The target was Protein SCO1/2 from Paracoccaceae.

Target sequence: MGIDLGHGDYVLAGTDGQPFTEDTLRGAPTAVFFGFAHCPEVCPTTLSDIDRWQAELADAGEDPLRTYFVTVDPERDTVEMMADYVGWVPDVVGVSGSRDEIDKAIRAFRVYASKVPLEGGDYTMDHSAFVLLFDDRGNFFEPIRYQEELESAMAKIRQVTAM

Starting minibinder sequence: SAVENLVRRAERFINYVERKLRKGEYSQVEGWIKVTAEFIRRVEDMLSKVKDPEERKMLINALKKLFELMKILLEVLRELRREERRQ

Backbone model:
């Protein structure tokens, strides 16, 4: 079960103009995060953590970590909205698609997401806050926890890259 | 350089947040306050170690921009909380 995480029949659209499918996980070490653009705190801080990881790699002369930010809220987060949202962090591809295809991806990656109603008819999303790391064969390696210590996160990233 | 990279990344973040604020989009202000604080800490830490006058000038300028952004974000948060109490 854990070795096939992220495998399934989903077809989503990346802000790089390419499809995001189970095949996307192969060819290079890959990070995948599920979030949404209206998330008040977890998502902007996670994007900042990702930016920090990319900065550490760049400063060391290492290749950037291929990173996908997949929305759990495709009704509000179009590909265009995702491109704007992730655009301040280089090397991050935003991912959106139809509700049905996003639901397939949520199941394939075994992440949690549900709507939480707010006053005034609006809503937020309750969702898993892990960044999921995959090796270059598309096999799940380890999660990076929300606000994990930088040194610990970098060790995982470098380890999965060395595999 | 590490200084140039840090300053460039901070400026991308600042520019993004300023654009969202001009559009009246405030839903992530709490997260932006935390990210701004982290950039301030990173810039201050690097400033404590760097001796080159030009690099120090870059860091000081970035720090000024980050403090200006933080002031704006805190005012926006204060207004949002004031409106919540009225409703």

All structures and effects on binding were predicted by computer rather than measured.

The first candidate carried two swaps in the binder's first helix, F to Y at position 13 and K to Y at position 20, and was predicted to be neutral. Y13 lay against target W88 as phenylalanine had. Position 20 traded its salt bridge with target D84 for a hydrogen bond and packing, while binder K23 formed a replacement bridge, perhaps compensating. The starting design remained the parent.

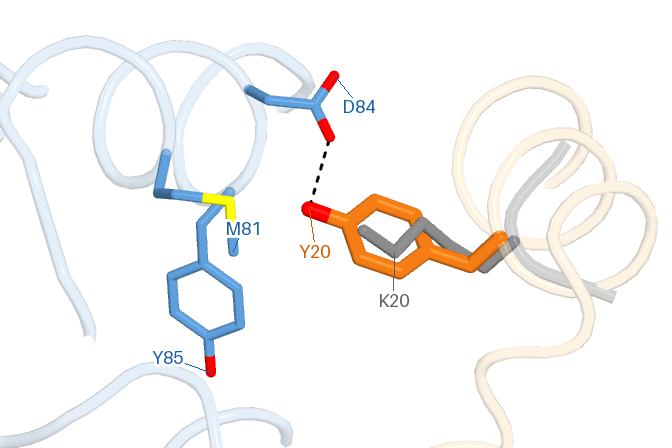
K to Y at position 20 near target M81, D84 and Y85, with the old side chain gray, the new one orange and target residues blue. In every panel, a dashed line is a polar contact in that particular model; the text counts only contacts that most of the models share.

With V to Q at position 35, in the second helix, predicted binding was far weaker. Valine had nestled against target T45 and S48, where a longer, polar side chain may not have fitted. The candidate could not be placed reliably, leaving its contacts unknown.

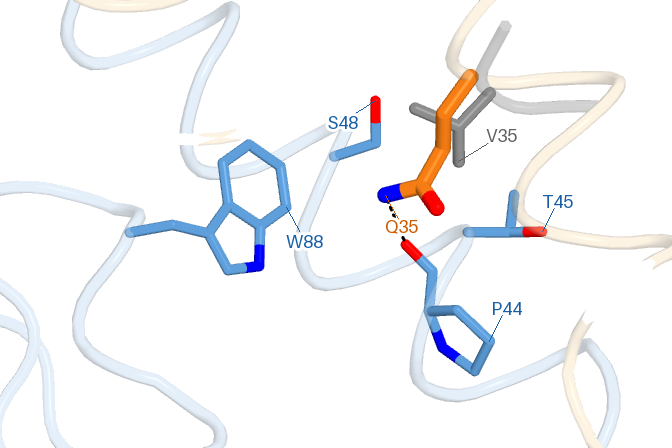
V to Q at position 35, with target P44, T45, S48 and W88.

Together, Y to L at position 16, E to P at position 30 and R to Q at position 42 were predicted to be harmless. L16 still reached target W88 but lost Y85. The other swaps removed like charges near target E41 and R52, so gains and losses may have cancelled. The parent was retained.

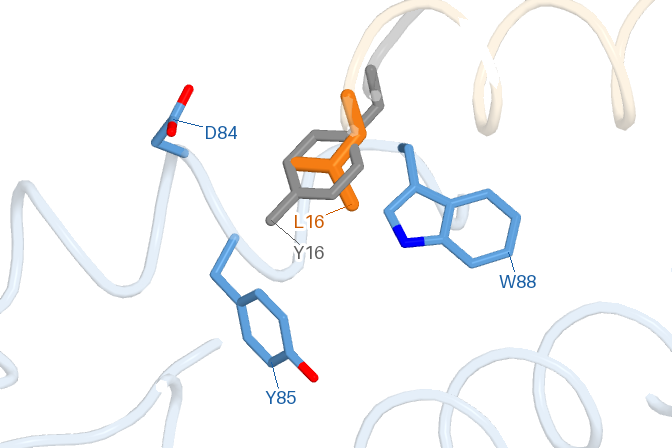
Y to L at position 16, with target D84, Y85 and W88.

Pairing F to Y at position 13 with F to L at position 39 left predicted binding about the same, and neither was adopted. Both original rings had touched target W88. Y13 still did, whereas L39 made no lasting contact, suggesting that the ring at 39 was dispensable here.

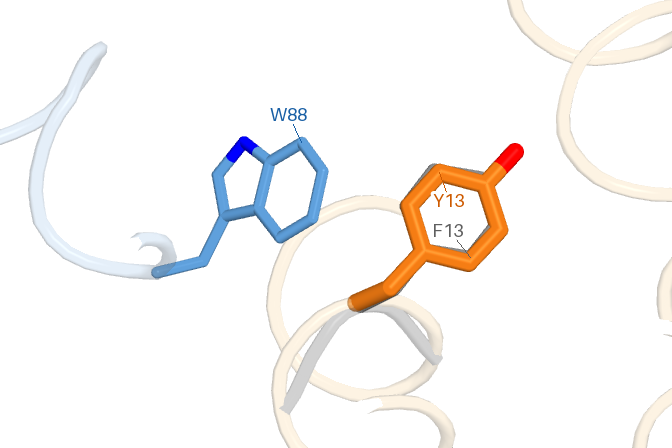
F to Y at position 13, with target W88.

A candidate combining F to A at position 13, Y to V at position 16 and R to V at position 42 was predicted to bind much worse. A13 and V16 still met target W88, but V16 missed Y85, and V42 only grazed target R52. Binder N5 and R9 also lost hydrogen bonds. Thinner packing around the tryptophan was a plausible cause, although no swap was isolated.

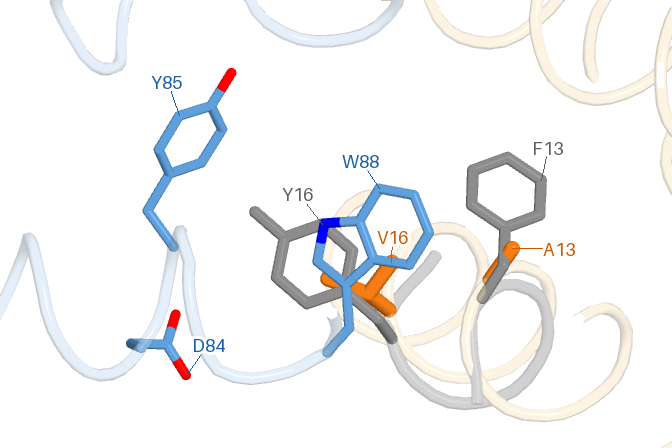
Y to V at position 16 and F to A at position 13, with target D84, Y85 and W88.

E to D at position 38, in the second helix, was predicted to be neutral and was not kept. The shorter acid preserved the salt bridge with target R52, which apparently accommodated either length.

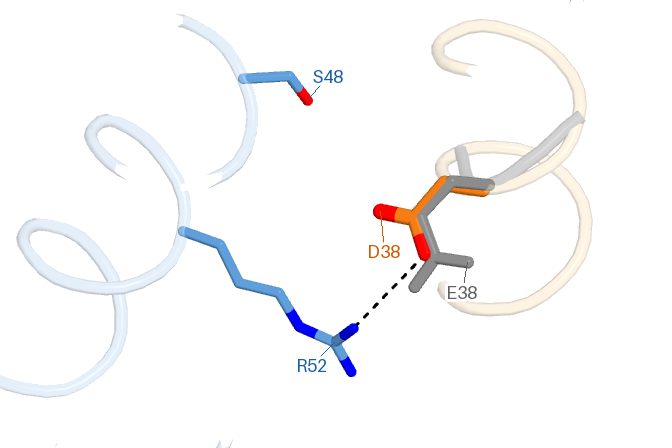
E to D at position 38, with target S48 and R52.

Y to R at position 16 was predicted to be strongly deleterious. Tyrosine had rested against target Y85 and W88, an aromatic patch that probably suited a ring or leucine better than a flexible, charged side chain. No dependable structure emerged to confirm this.

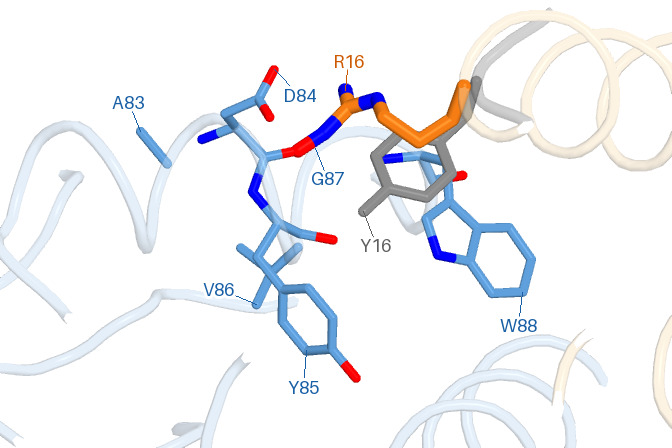
Y to R at position 16, with target A83 through W88.

Predicted binding was much weaker with Q to R at position 28, W to F at position 32 and R to F at position 41. In the binder's loop, Q28 had hydrogen-bonded to target Y85 and the backbone of A37 and C39; arginine kept only some packing. F32 met target P44, and position 41 stayed out of steady contact. Binder E38 also lost its salt bridge, and F39 its contact with target W88, so several losses could have contributed.

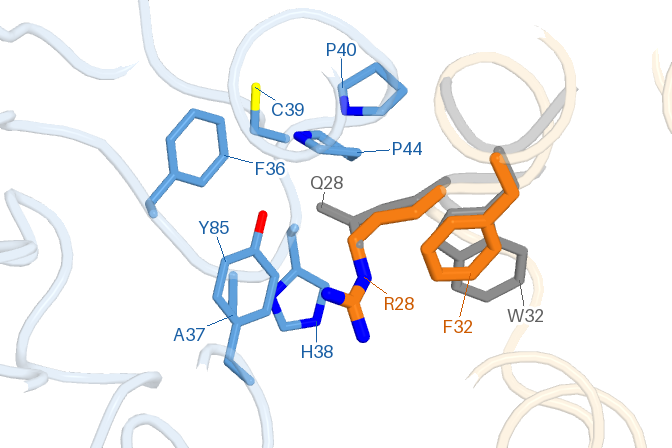
Q to R at position 28 and W to F at position 32, with target F36 through P40, P44 and Y85.

The combination of A to P at position 2, Q to E at position 28 and E to A at position 84 was predicted to be beneficial and became the parent. P2 settled against target D59, which alanine had only brushed. E28 kept the hydrogen bonds to target C39 and Y85 but lost the one to A37. Binder position 84, in the third helix, had no stable contact either way. The gain could not be assigned to one swap.

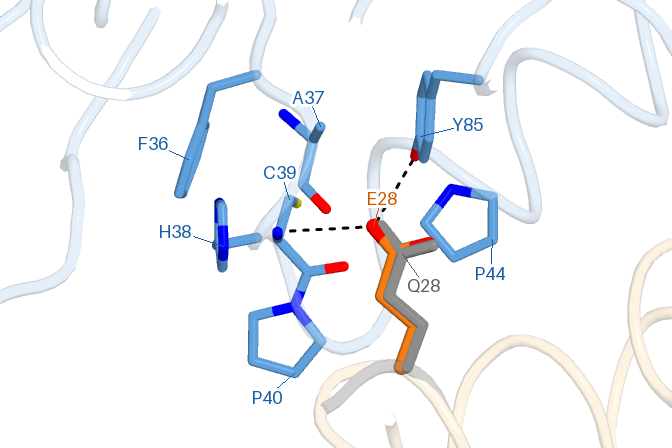
Q to E at position 28, with target F36 through P40, P44 and Y85.

On its own, E to N at position 28 was predicted to be helpful, and it was carried forward. Asparagine gave up contact with target Y85 but hydrogen-bonded to the backbone of both A37 and C39, while binder S27 came to rest on target H38. A short amide, able to donate and accept hydrogen bonds, seemed well matched to this target loop.

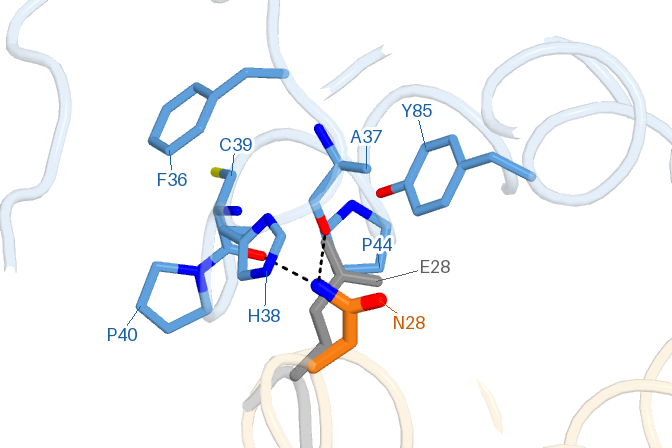
E to N at position 28, with target F36 through P40, P44 and Y85.

Swapping S to G at position 27, N to D at position 28 and E to D at position 30 was predicted to be harmful. G27 lost target H38, and D30 left a negative charge near target E41. D28 bonded to target Y85 but lost both backbone hydrogen bonds, a possible cause of the decline, since aspartate has asparagine's shape without its donor group.

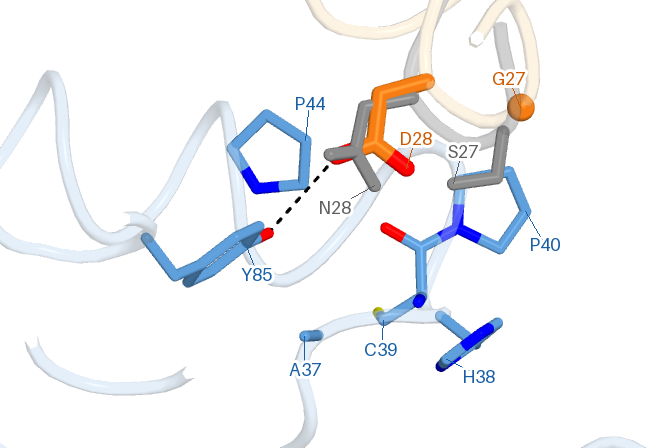
N to D at position 28 and S to G at position 27, with target A37 through P40, P44 and Y85.

With P to R at position 2, N to M at position 28 and W to F at position 32, the binder was predicted to bind far worse. R2 gained a salt bridge to target D59, but M28 offered only packing against target P44 and Y85 in place of the backbone hydrogen bonds. F32 made no persistent contact, and binder S27 and F39 lost theirs. Both candidates containing F32 had lost the F39 contact, hinting that W32 supported the binding face.

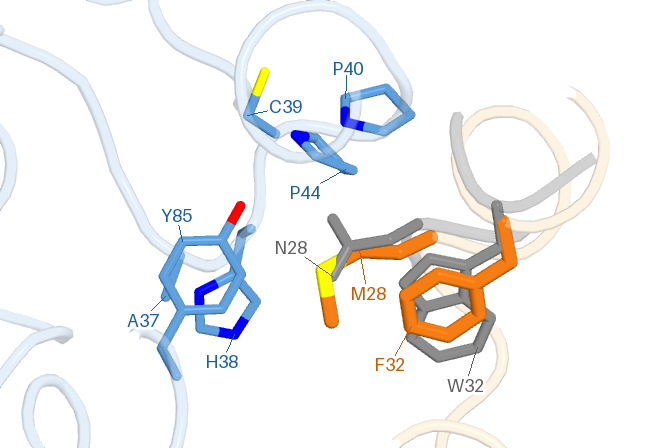
N to M at position 28 and W to F at position 32, with target A37 through P40, P44 and Y85.

S to E at position 27 was predicted to be harmless, and the parent stood. Glutamate leaned on target H38 as serine had, with no evident benefit from its charge.

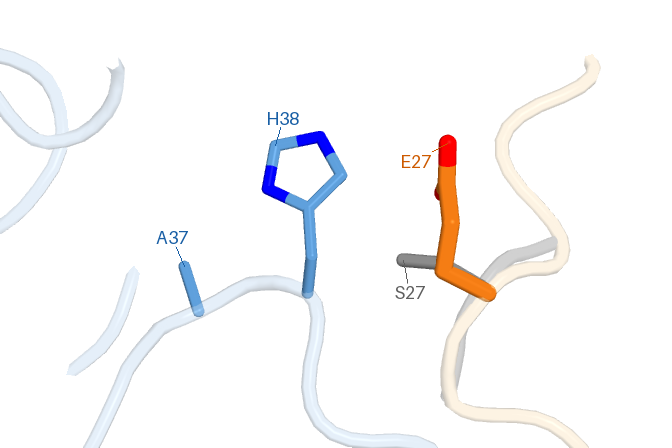
S to E at position 27, with target A37 and H38.

After E to S at position 30 and M to K at position 46, both in the second helix, predicted binding was stronger, making this candidate the parent. Serine removed a like charge beside target E41, and binder N28 added a hydrogen bond to target Y85. Position 46 had no steady contact before or after. Reduced repulsion was a reasonable but unproven explanation: the swaps came together, and proline had removed the same charge in an earlier combination without net gain.

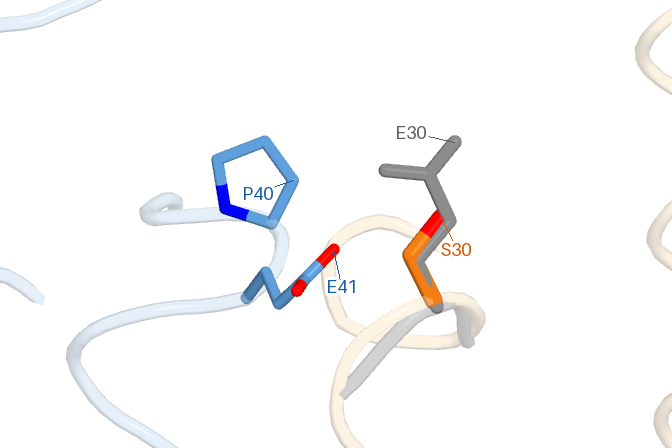
E to S at position 30, with target P40 and E41.

G to I at position 31 with Q to M at position 87 was predicted to be very harmful. Glycine had made a backbone hydrogen bond with target P40. Isoleucine instead pressed on target E41 and P44, and binder N28 lost its hold on target A37, C39 and P44. The bulk probably wedged the loops apart, outweighing a new salt bridge from binder R42 to target D51. Terminal position 87 remained unengaged.

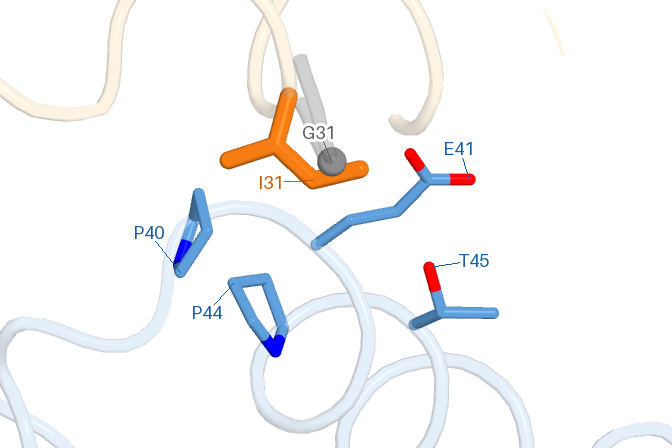
G to I at position 31, with target P40, E41, P44 and T45.

Predicted binding was weaker with N to F at position 5, in the first helix. A hydrogen bond to target D59 gave way to packing against A58, apparently a poor exchange beside an acidic residue.

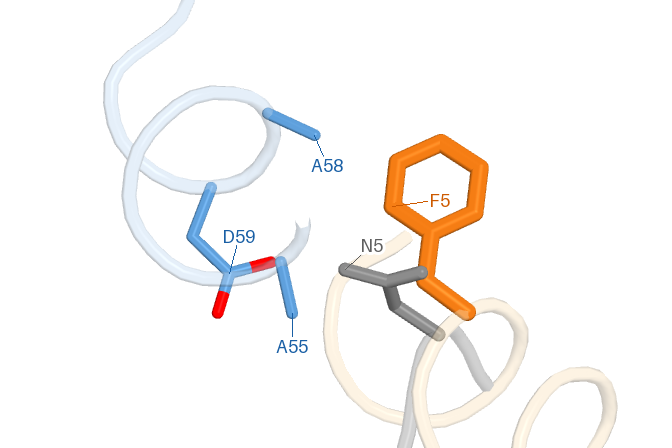
N to F at position 5, with target A55, A58 and D59.

A candidate with R to Y at position 9, F to I at position 13 and V to I at position 35 was predicted to bind much worse. In the parent, R9 had formed a salt bridge with target D51, F13 had touched target W88, and V35 had met target T45 and S48. Tyrosine could not supply that bridge, but without a trustworthy structure the cause remained unresolved.

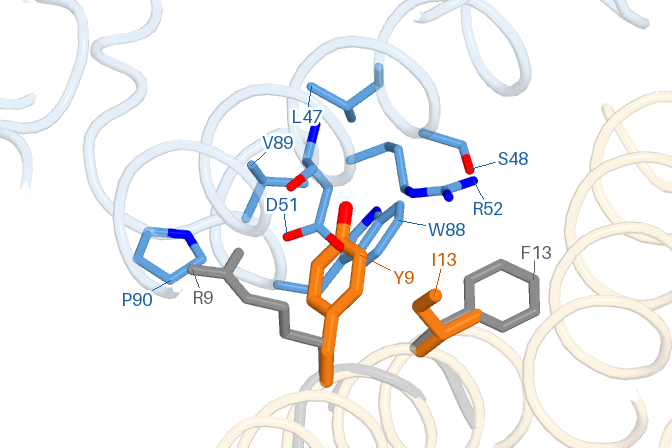
R to Y at position 9 and F to I at position 13, laid onto the parent's pose, with target L47, S48, D51, R52, W88, V89 and P90.

R to Q at position 42, tried alone, was predicted to be neutral and was not adopted. Glutamine stayed against target R52 without repelling it, and binder R12 gained a salt bridge to target D51. However, binder R9 now lay near R52 and lost its hydrogen bond to D51's backbone, while binder P2 left target D59. The repulsion may simply have moved.

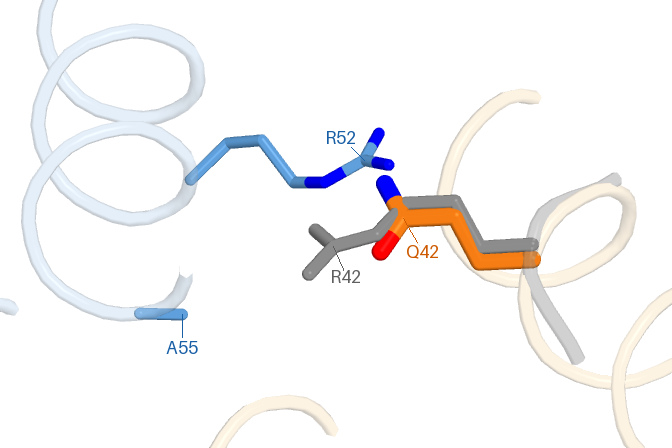
R to Q at position 42, with target R52 and A55.

The best design carried P2, N28, S30, K46 and A84, had a confidently modelled interface, and was predicted to bind far better than the starting minibinder.

Final sequence: SPVENLVRRAERFINYVERKLRKGEYSNVSGWIKVTAEFIRRVEDKLSKVKDPEERKMLINALKKLFELMKILLEVLRELRREARRQ

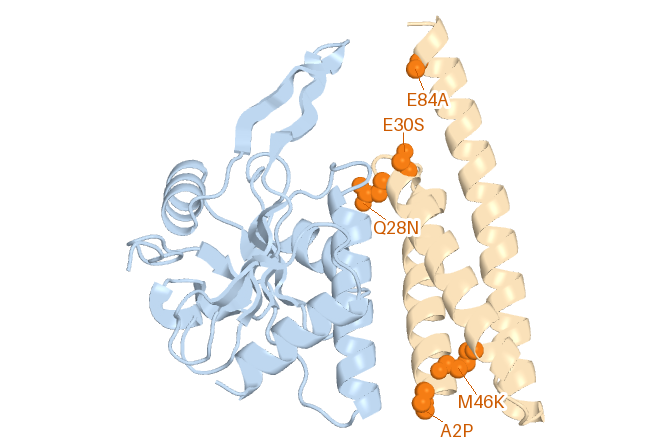
The final complex, with the target pale blue, the binder pale orange and side chains differing from the start as orange spheres.

The predictions favored a binder that fitted closely against the target loop from A37 to E41, with asparagine at 28 to hydrogen-bond to its backbone and, less certainly, glycine at 31 and a small, uncharged residue at 30. The target's Y85 and W88 were best met by substantial hydrophobic side chains at binder positions 13 and 16, and its T45 and S48 by compact valine at 35. Polar partners surrounded this core, most never tested singly: binder N5 for target D59, R9 for D51, R19 and K20 for D84, K34 for E41, and either acid at 38 for R52. Single swaps argued against phenylalanine at 5, arginine at 16 and glutamine at 35. Combined swaps cautioned against adding bulk at 31, replacing W32, shrinking 13 and 16 together, or giving position 28 a side chain that failed to bond to the target's backbone.